The starting design is a nanobody modelled with its CDR2 and CDR3 loops against the strands of small ribosomal subunit protein bS6 from the Microgenomates group. Every structure and outcome here comes from computer prediction, with nothing measured in the laboratory.

Target: MIILQLQKMSYNLTLVLKSTLNTEDRKKISQKVKSNFDKAKITQSDWGQKALAYPIKREASGVFINMDIETEERLKSDFEKTLNSDSNILRHLLIRTN

Starting nanobody: QVQLVESGGGVVQPGRSLRLSCAASGSISNALAMGWYRQAPGKQRELVASIISVYRVINYADSVKGRFTISRDNSKNTMYLQMNSLKPEDTAVYYCYAYIPLGRRGGLPFAKKYWGQGTQVTVSS

Numbering runs sequentially along each chain, without an antibody scheme. The binder's CDR2 (positions 52–59) covers target Trp47, Phe64 and Leu93, and its CDR3 (99–111) forms backbone hydrogen bonds with target Arg96. CDR1 touches target Ile95.

Each design modifies the reference, the best design so far. Substituted residues are the binder's, and the partners they touch are the target's.

Problem. Ile52 rests on Trp47, Arg105 touches Arg96 and hydrogen-bonds to the Asn98 backbone, and Phe110 lies along Arg96, Thr97 and Asn98. Could Ile52Val, Arg105Val and Phe110Glu cost the binder some grip?

Solution. Yes, the predicted grip loosens. Val52 keeps Trp47, Val105 only grazes Arg96, and Glu110 trades the ring's packing for a hydrogen bond to Asn98. Lost CDR3 packing is a plausible cause.

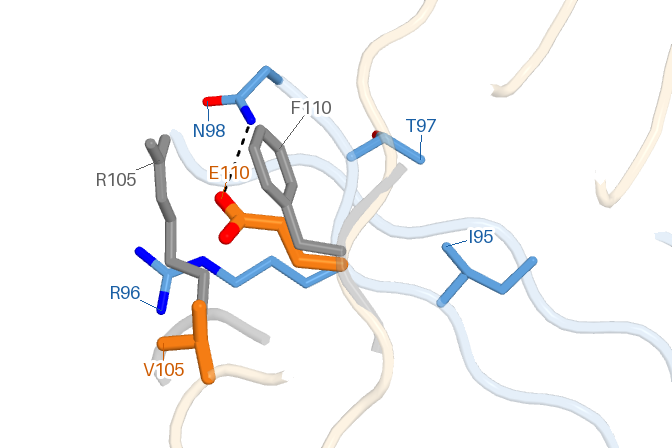
Phe110Glu and Arg105Val near target Arg96 and Asn98, with old side chains gray, new ones orange and target residues blue. The close-ups each come from a single predicted structure, whose polar contacts are dashed; only those that persist from model to model count as bonds in the text.

Problem. Arg105 meets Arg96 and Asn98. Say what Arg105Val alone does to the interaction.

Solution. Nothing notable; the predicted interaction holds. Val105 touches Arg96 but gives up Asn98, so that hydrogen bond appears dispensable.

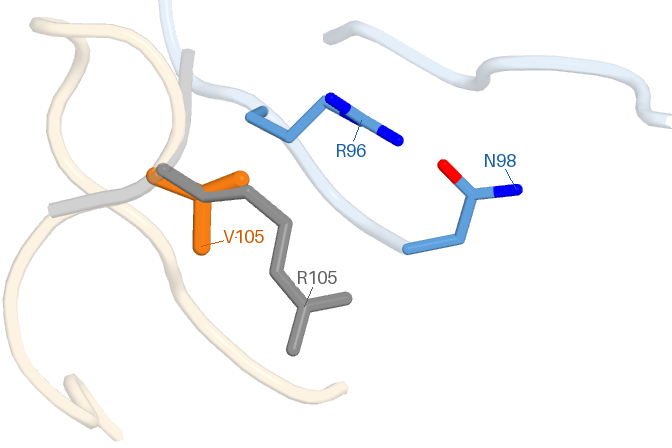
Arg105Val beside target Arg96 and Asn98.

Problem. Leu108 nestles against Tyr11, Leu94 and Arg96, while Ala111 pairs with the Arg96 backbone. Does the Leu108Gln, Ala111Val variant outperform the reference at binding?

Solution. No, it is predicted to underperform. Gln108 adds Leu75 and Val111 adds Ile95, which binder Leu32 loses. A polar amide may sit poorly among these largely nonpolar neighbours, though either substitution could be responsible.

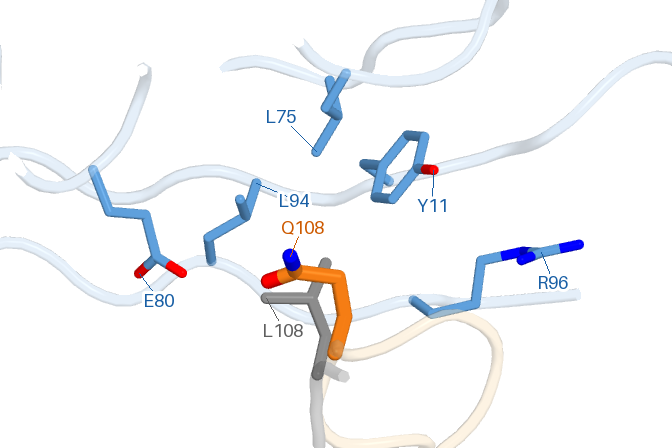
Leu108Gln among target Tyr11, Leu75, Leu94 and Arg96.

Problem. In CDR2, Ile52 touches Trp47, and Val57 touches Lys50 and Phe64. Could Ile52Val with Val57Ile weaken the binder's hold?

Solution. No, the modelled hold tightens, and this becomes the reference. Both new residues touch Trp47, binder Val54 reaches Leu93, and binder Asn59 hydrogen-bonds to Lys50. Shifting a methyl group between the two positions probably improves the fit around the target's aromatic rings.

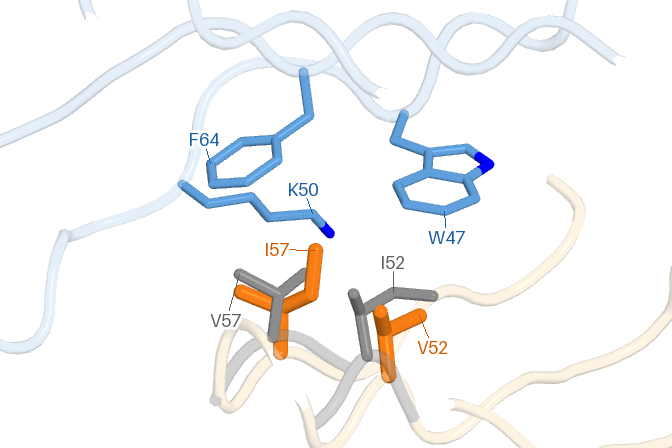
Val57Ile and Ile52Val with target Trp47, Lys50 and Phe64.

Problem. Leu32 in CDR1 now just brushes Ile95, and Ile57 contacts Trp47, Lys50 and Phe64. What do Leu32Ile and Ile57Trp do to the interaction?

Solution. They loosen it in the prediction. Ile32 settles on Ile95, but Trp57 moves onto Thr14, Val16, Phe64 and Arg91. Binder Tyr55 loses Thr14 and Phe64, and binder Val52 loses Trp47, suggesting that the bulky indole displaces its neighbours.

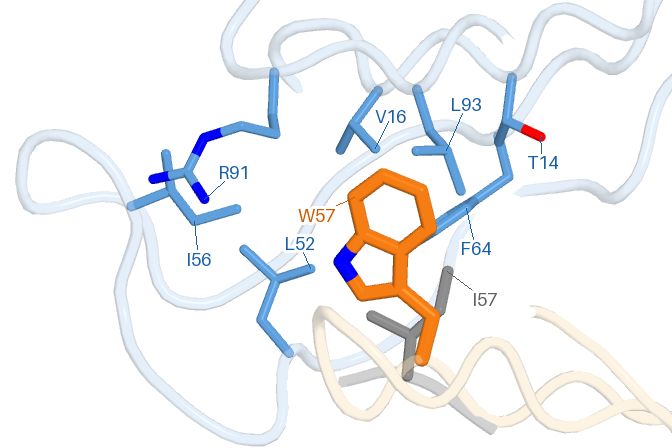
Ile57Trp near target Thr14, Val16, Phe64 and Arg91, with the old binder laid onto the new pose.

Problem. Pro109 in CDR3 makes a backbone hydrogen bond with Arg96. Does the Pro109Ile variant outperform the reference?

Solution. No, its computed binding is weaker. The backbone bond survives, but isoleucine finds no new partner, and binder Arg105 and Asn59 lose contacts. Giving up proline's rigidity may be costly when the replacement gains no packing.

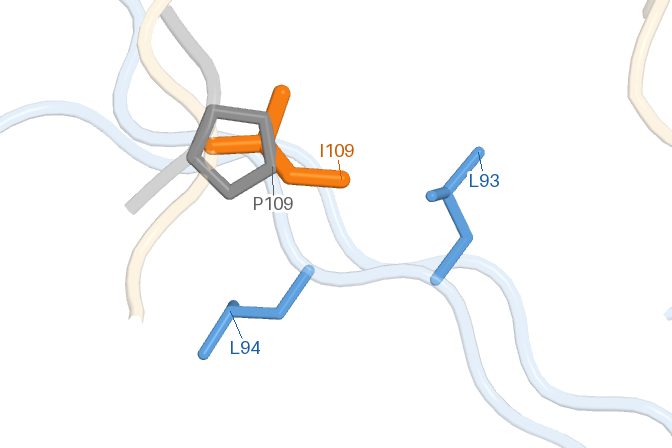
Pro109Ile near target Leu93 and Leu94.

Problem. Val54 touches Leu93, the Ile58 backbone bonds to Lys50, and Leu108 contacts Tyr11, Leu94 and Arg96. Could Val54Phe, Ile58Asp and Leu108Glu cost some grip?

Solution. Yes, the modelled grip slackens. Positions 54 and 58 keep their partners, but Glu108 loses Arg96 and binder Asn59 loses its bond to Lys50. A charge against nonpolar Leu94 is one possible liability among the three changes.

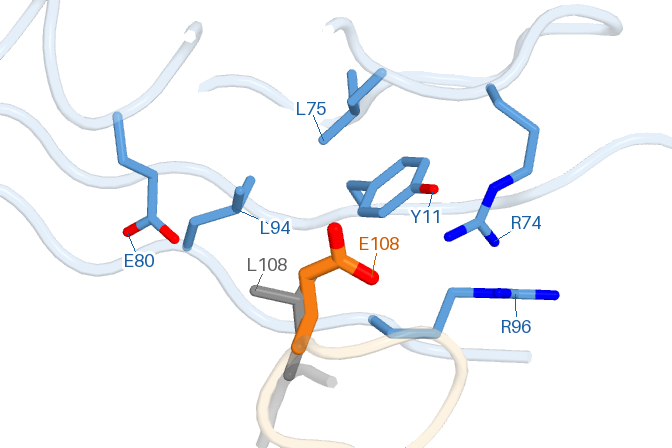
Leu108Glu with target Tyr11, Glu80, Leu94 and Arg96.

Problem. Asn59 rests on Trp47 and hydrogen-bonds to Lys50; Ala111 pairs with the Arg96 backbone. Say what Asn59Leu and Ala111Gly do to the interaction.

Solution. Little changes in the prediction, so the reference stays. Leu59 keeps Trp47, while the hydrogen bonds to Lys50 from binder positions 58 and 59 go. Gly111 retains its backbone bond, which needs no side chain.

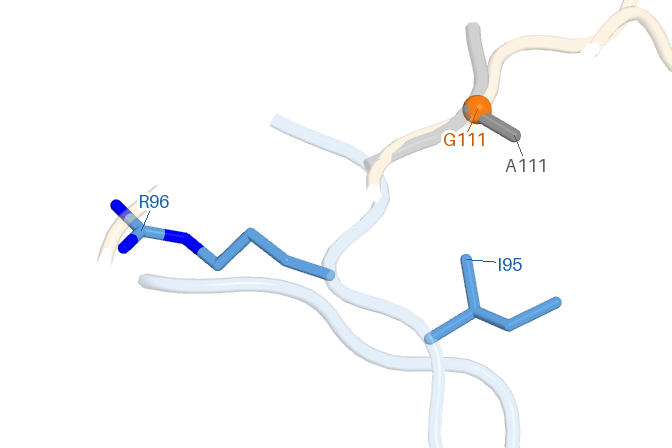
Ala111Gly beside target Ile95 and Arg96.

Problem. Phe110 covers Arg96, Thr97 and Asn98. Does Phe110Glu on its own outperform the reference?

Solution. No, it is expected to bind less well. Glu110 touches Arg96 and hydrogen-bonds to Asn98, but loses Thr97, and binder Arg105 and Leu108 also shed contacts. The ring's broad surface seems worth more than an opposite charge near the arginine.

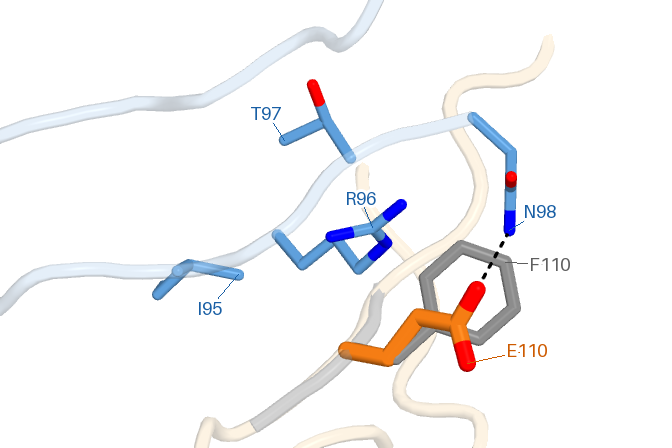
Phe110Glu with target Arg96, Thr97 and Asn98.

Problem. Arg105 bonds to the Asn98 backbone and lies close to the like-charged Arg96. Could Arg105Trp loosen the grip?

Solution. Yes, the computed grip loosens. Trp105 touches only Arg96. Valine has the same lone partner without a penalty, so the contacts do not explain this; bulk may matter.

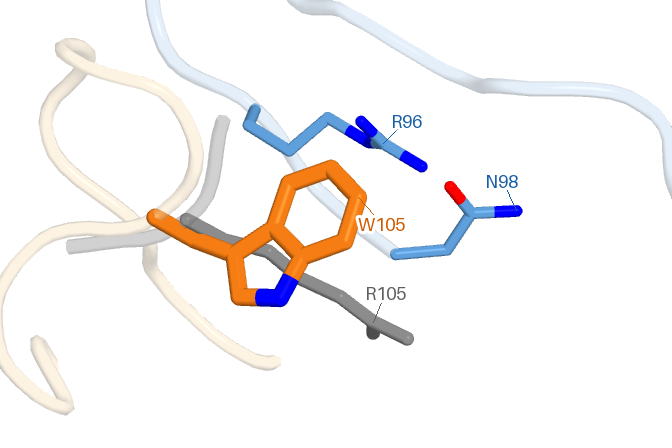
Arg105Trp beside target Arg96 and Asn98.

Problem. Arg105, Leu108 and Phe110 all touch Arg96, and the first and last also reach Asn98. What do Arg105Glu, Leu108Phe and Phe110Leu do to the interaction?

Solution. They loosen it greatly in the model. Glu105 hardly reaches Arg96, Leu110 keeps only that partner, and Phe108 extends to the acidic Glu80. Disturbing so much of CDR3 at once probably spoils its fit, with no single culprit evident.

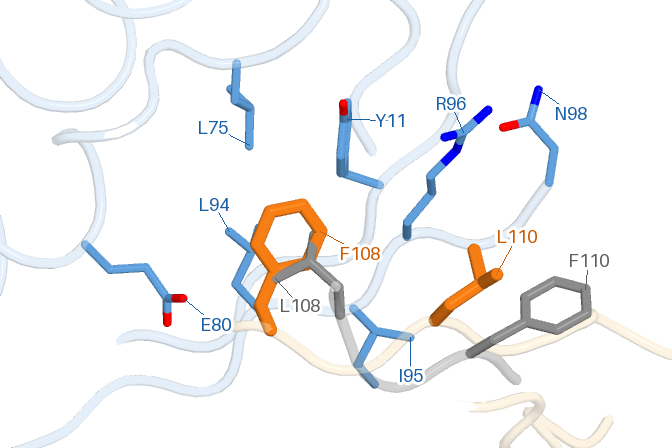
Leu108Phe and Phe110Leu near target Tyr11, Glu80, Leu94 and Arg96.

Problem. Tyr55 in CDR2 lies on Thr14, Phe64 and Leu93. Does the Tyr55Phe variant outperform the reference?

Solution. Yes, it outperforms in the prediction and becomes the reference. Phe55 keeps those partners and adds Val16 and Arg91. Removing the hydroxyl likely lets the side chain settle into this mostly hydrophobic patch without burying a polar group.

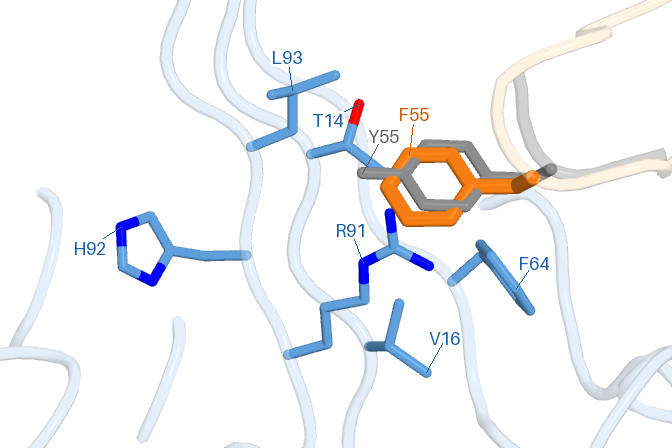
Tyr55Phe among target Thr14, Val16, Phe64, Arg91 and Leu93.

Problem. Val54 touches Leu93, Leu108 sits against Tyr11, Leu94 and Arg96, and Pro109 bonds to the Arg96 backbone. Could Val54Leu, Leu108Met and Pro109Leu cost some grip?

Solution. Yes, the predicted hold weakens. All three keep their partners and add none, while binder Arg105 leaves the target. As with isoleucine, proline may be sacrificed for no return, although the other substitutions could contribute.

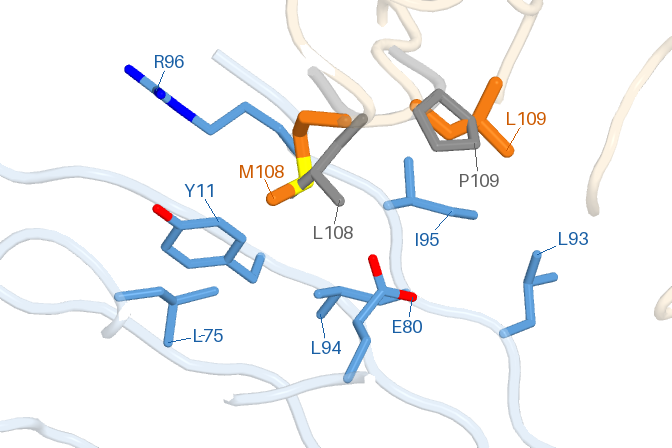
Leu108Met and Pro109Leu near target Tyr11, Leu93, Leu94 and Arg96.

Problem. Ala33 in CDR1 has no steady partner, Leu108 touches Tyr11, Leu94 and Arg96, and Pro109 offers its backbone bond. Say what Ala33Ile, Leu108Met and Pro109Tyr do to the interaction.

Solution. They tighten the modelled interaction, and all three enter the reference. Ile33 and Tyr109 both cover Leu93 and Ile95, Tyr109 adds a backbone bond with Leu94, and the Met108 backbone bonds to Glu80. Binder Leu47 and Ser50 reach target Trp47, while binder Arg105 again lets go. Burying more hydrophobic strand surface is a likely benefit, but the credit cannot be divided.

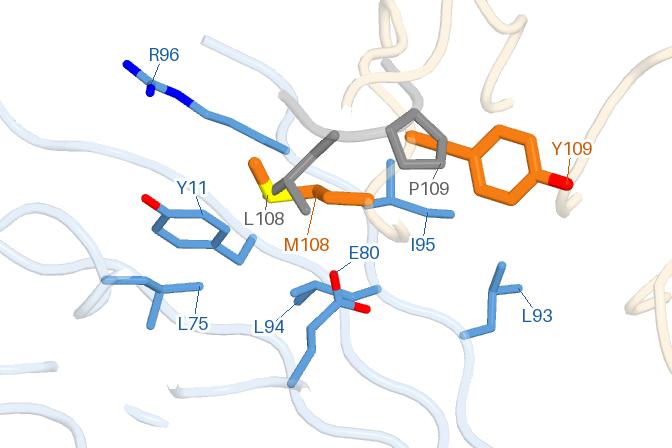
Leu108Met and Pro109Tyr with target Glu80, Leu93, Leu94, Ile95 and Arg96.

Problem. Met108 touches Tyr11, Leu94 and Arg96, and its backbone bonds to Glu80. Does the Met108Ile variant outperform the reference?

Solution. No, they are predicted to perform alike. Ile108 retains only Leu94, so methionine's other contacts seem to add little here.

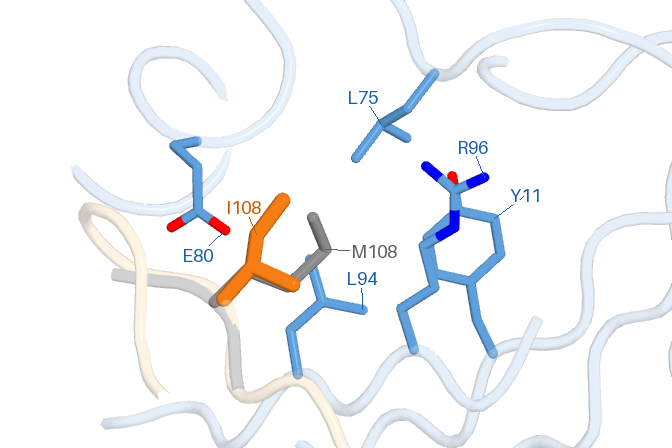
Met108Ile near target Tyr11, Glu80, Leu94 and Arg96.

Problem. Phe55 spans Thr14, Val16, Phe64, Arg91, His92 and Leu93. Could Phe55Ile cost the binder some grip?

Solution. No, the computed grip stays as before. Ile55 loses Arg91 and His92 but keeps the rest, suggesting that nonpolar character matters more than a ring. The reference keeps Phe55.

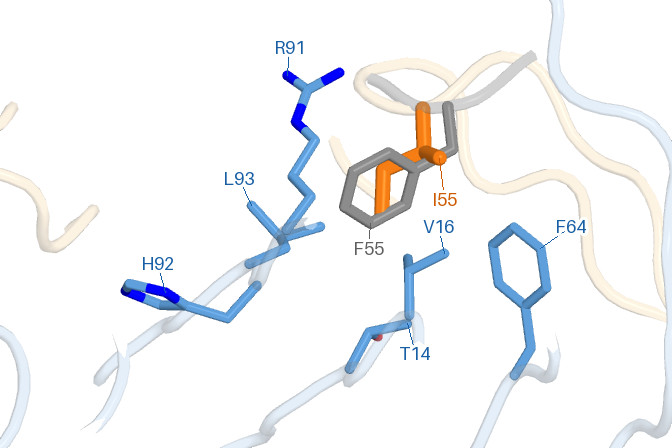
Phe55Ile among target Thr14, Val16, Phe64 and Leu93.

Problem. Met108 lies against Tyr11, Leu94 and Arg96, beside Glu80. What does Met108Thr do to the interaction?

Solution. The predicted interaction holds, and Met108 stays. Thr108 keeps Leu94 and bonds to Glu80 through both backbone and side chain, perhaps offsetting the lost packing.

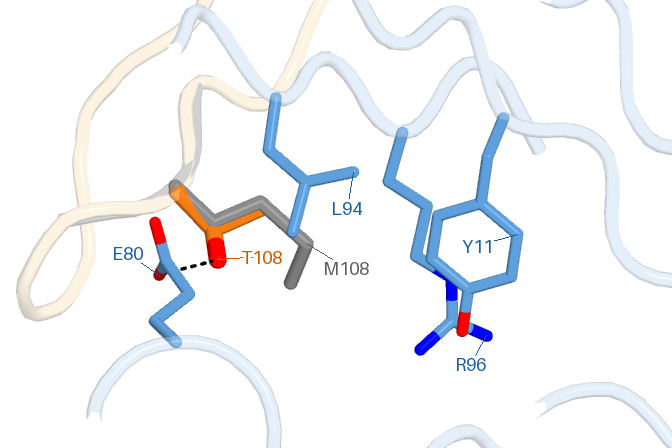
Met108Thr with target Tyr11, Glu80, Leu94 and Arg96.

The best design carries Ala33Ile, Ile52Val, Tyr55Phe, Val57Ile, Leu108Met and Pro109Tyr. It is predicted to bind far better than the start, with a confidently modelled interface.

Final nanobody: QVQLVESGGGVVQPGRSLRLSCAASGSISNALIMGWYRQAPGKQRELVASIVSVFRIINYADSVKGRFTISRDNSKNTMYLQMNSLKPEDTAVYYCYAYIPLGRRGGMYFAKKYWGQGTQVTVSS

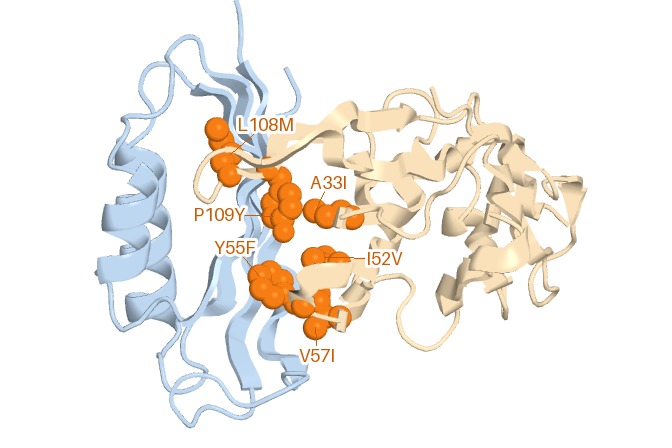
The final complex, target pale blue and binder pale orange, with side chains that differ from the start as orange spheres.

Against this target, the predictions favor nonpolar cover over the strands and backbone pairing with target Leu94 and Arg96. Binder position 55 suits phenylalanine or isoleucine over target Val16, Phe64 and Leu93. Binder Val52 and Ile57 work as a pair at target Trp47, and binder Ile33 and Tyr109, introduced together with Met108, cover target Leu93 and Ile95. Binder position 110 prefers phenylalanine to glutamate beside target Arg96. In that setting, position 108 accepts methionine, isoleucine or threonine, each touching target Leu94.

The predictions disfavor tryptophan at binder position 105, and replacing Pro109 with a side chain that gains no packing. Tryptophan at 57 and glutamine, glutamate or phenylalanine at 108 also merit caution, though they appear only alongside other substitutions.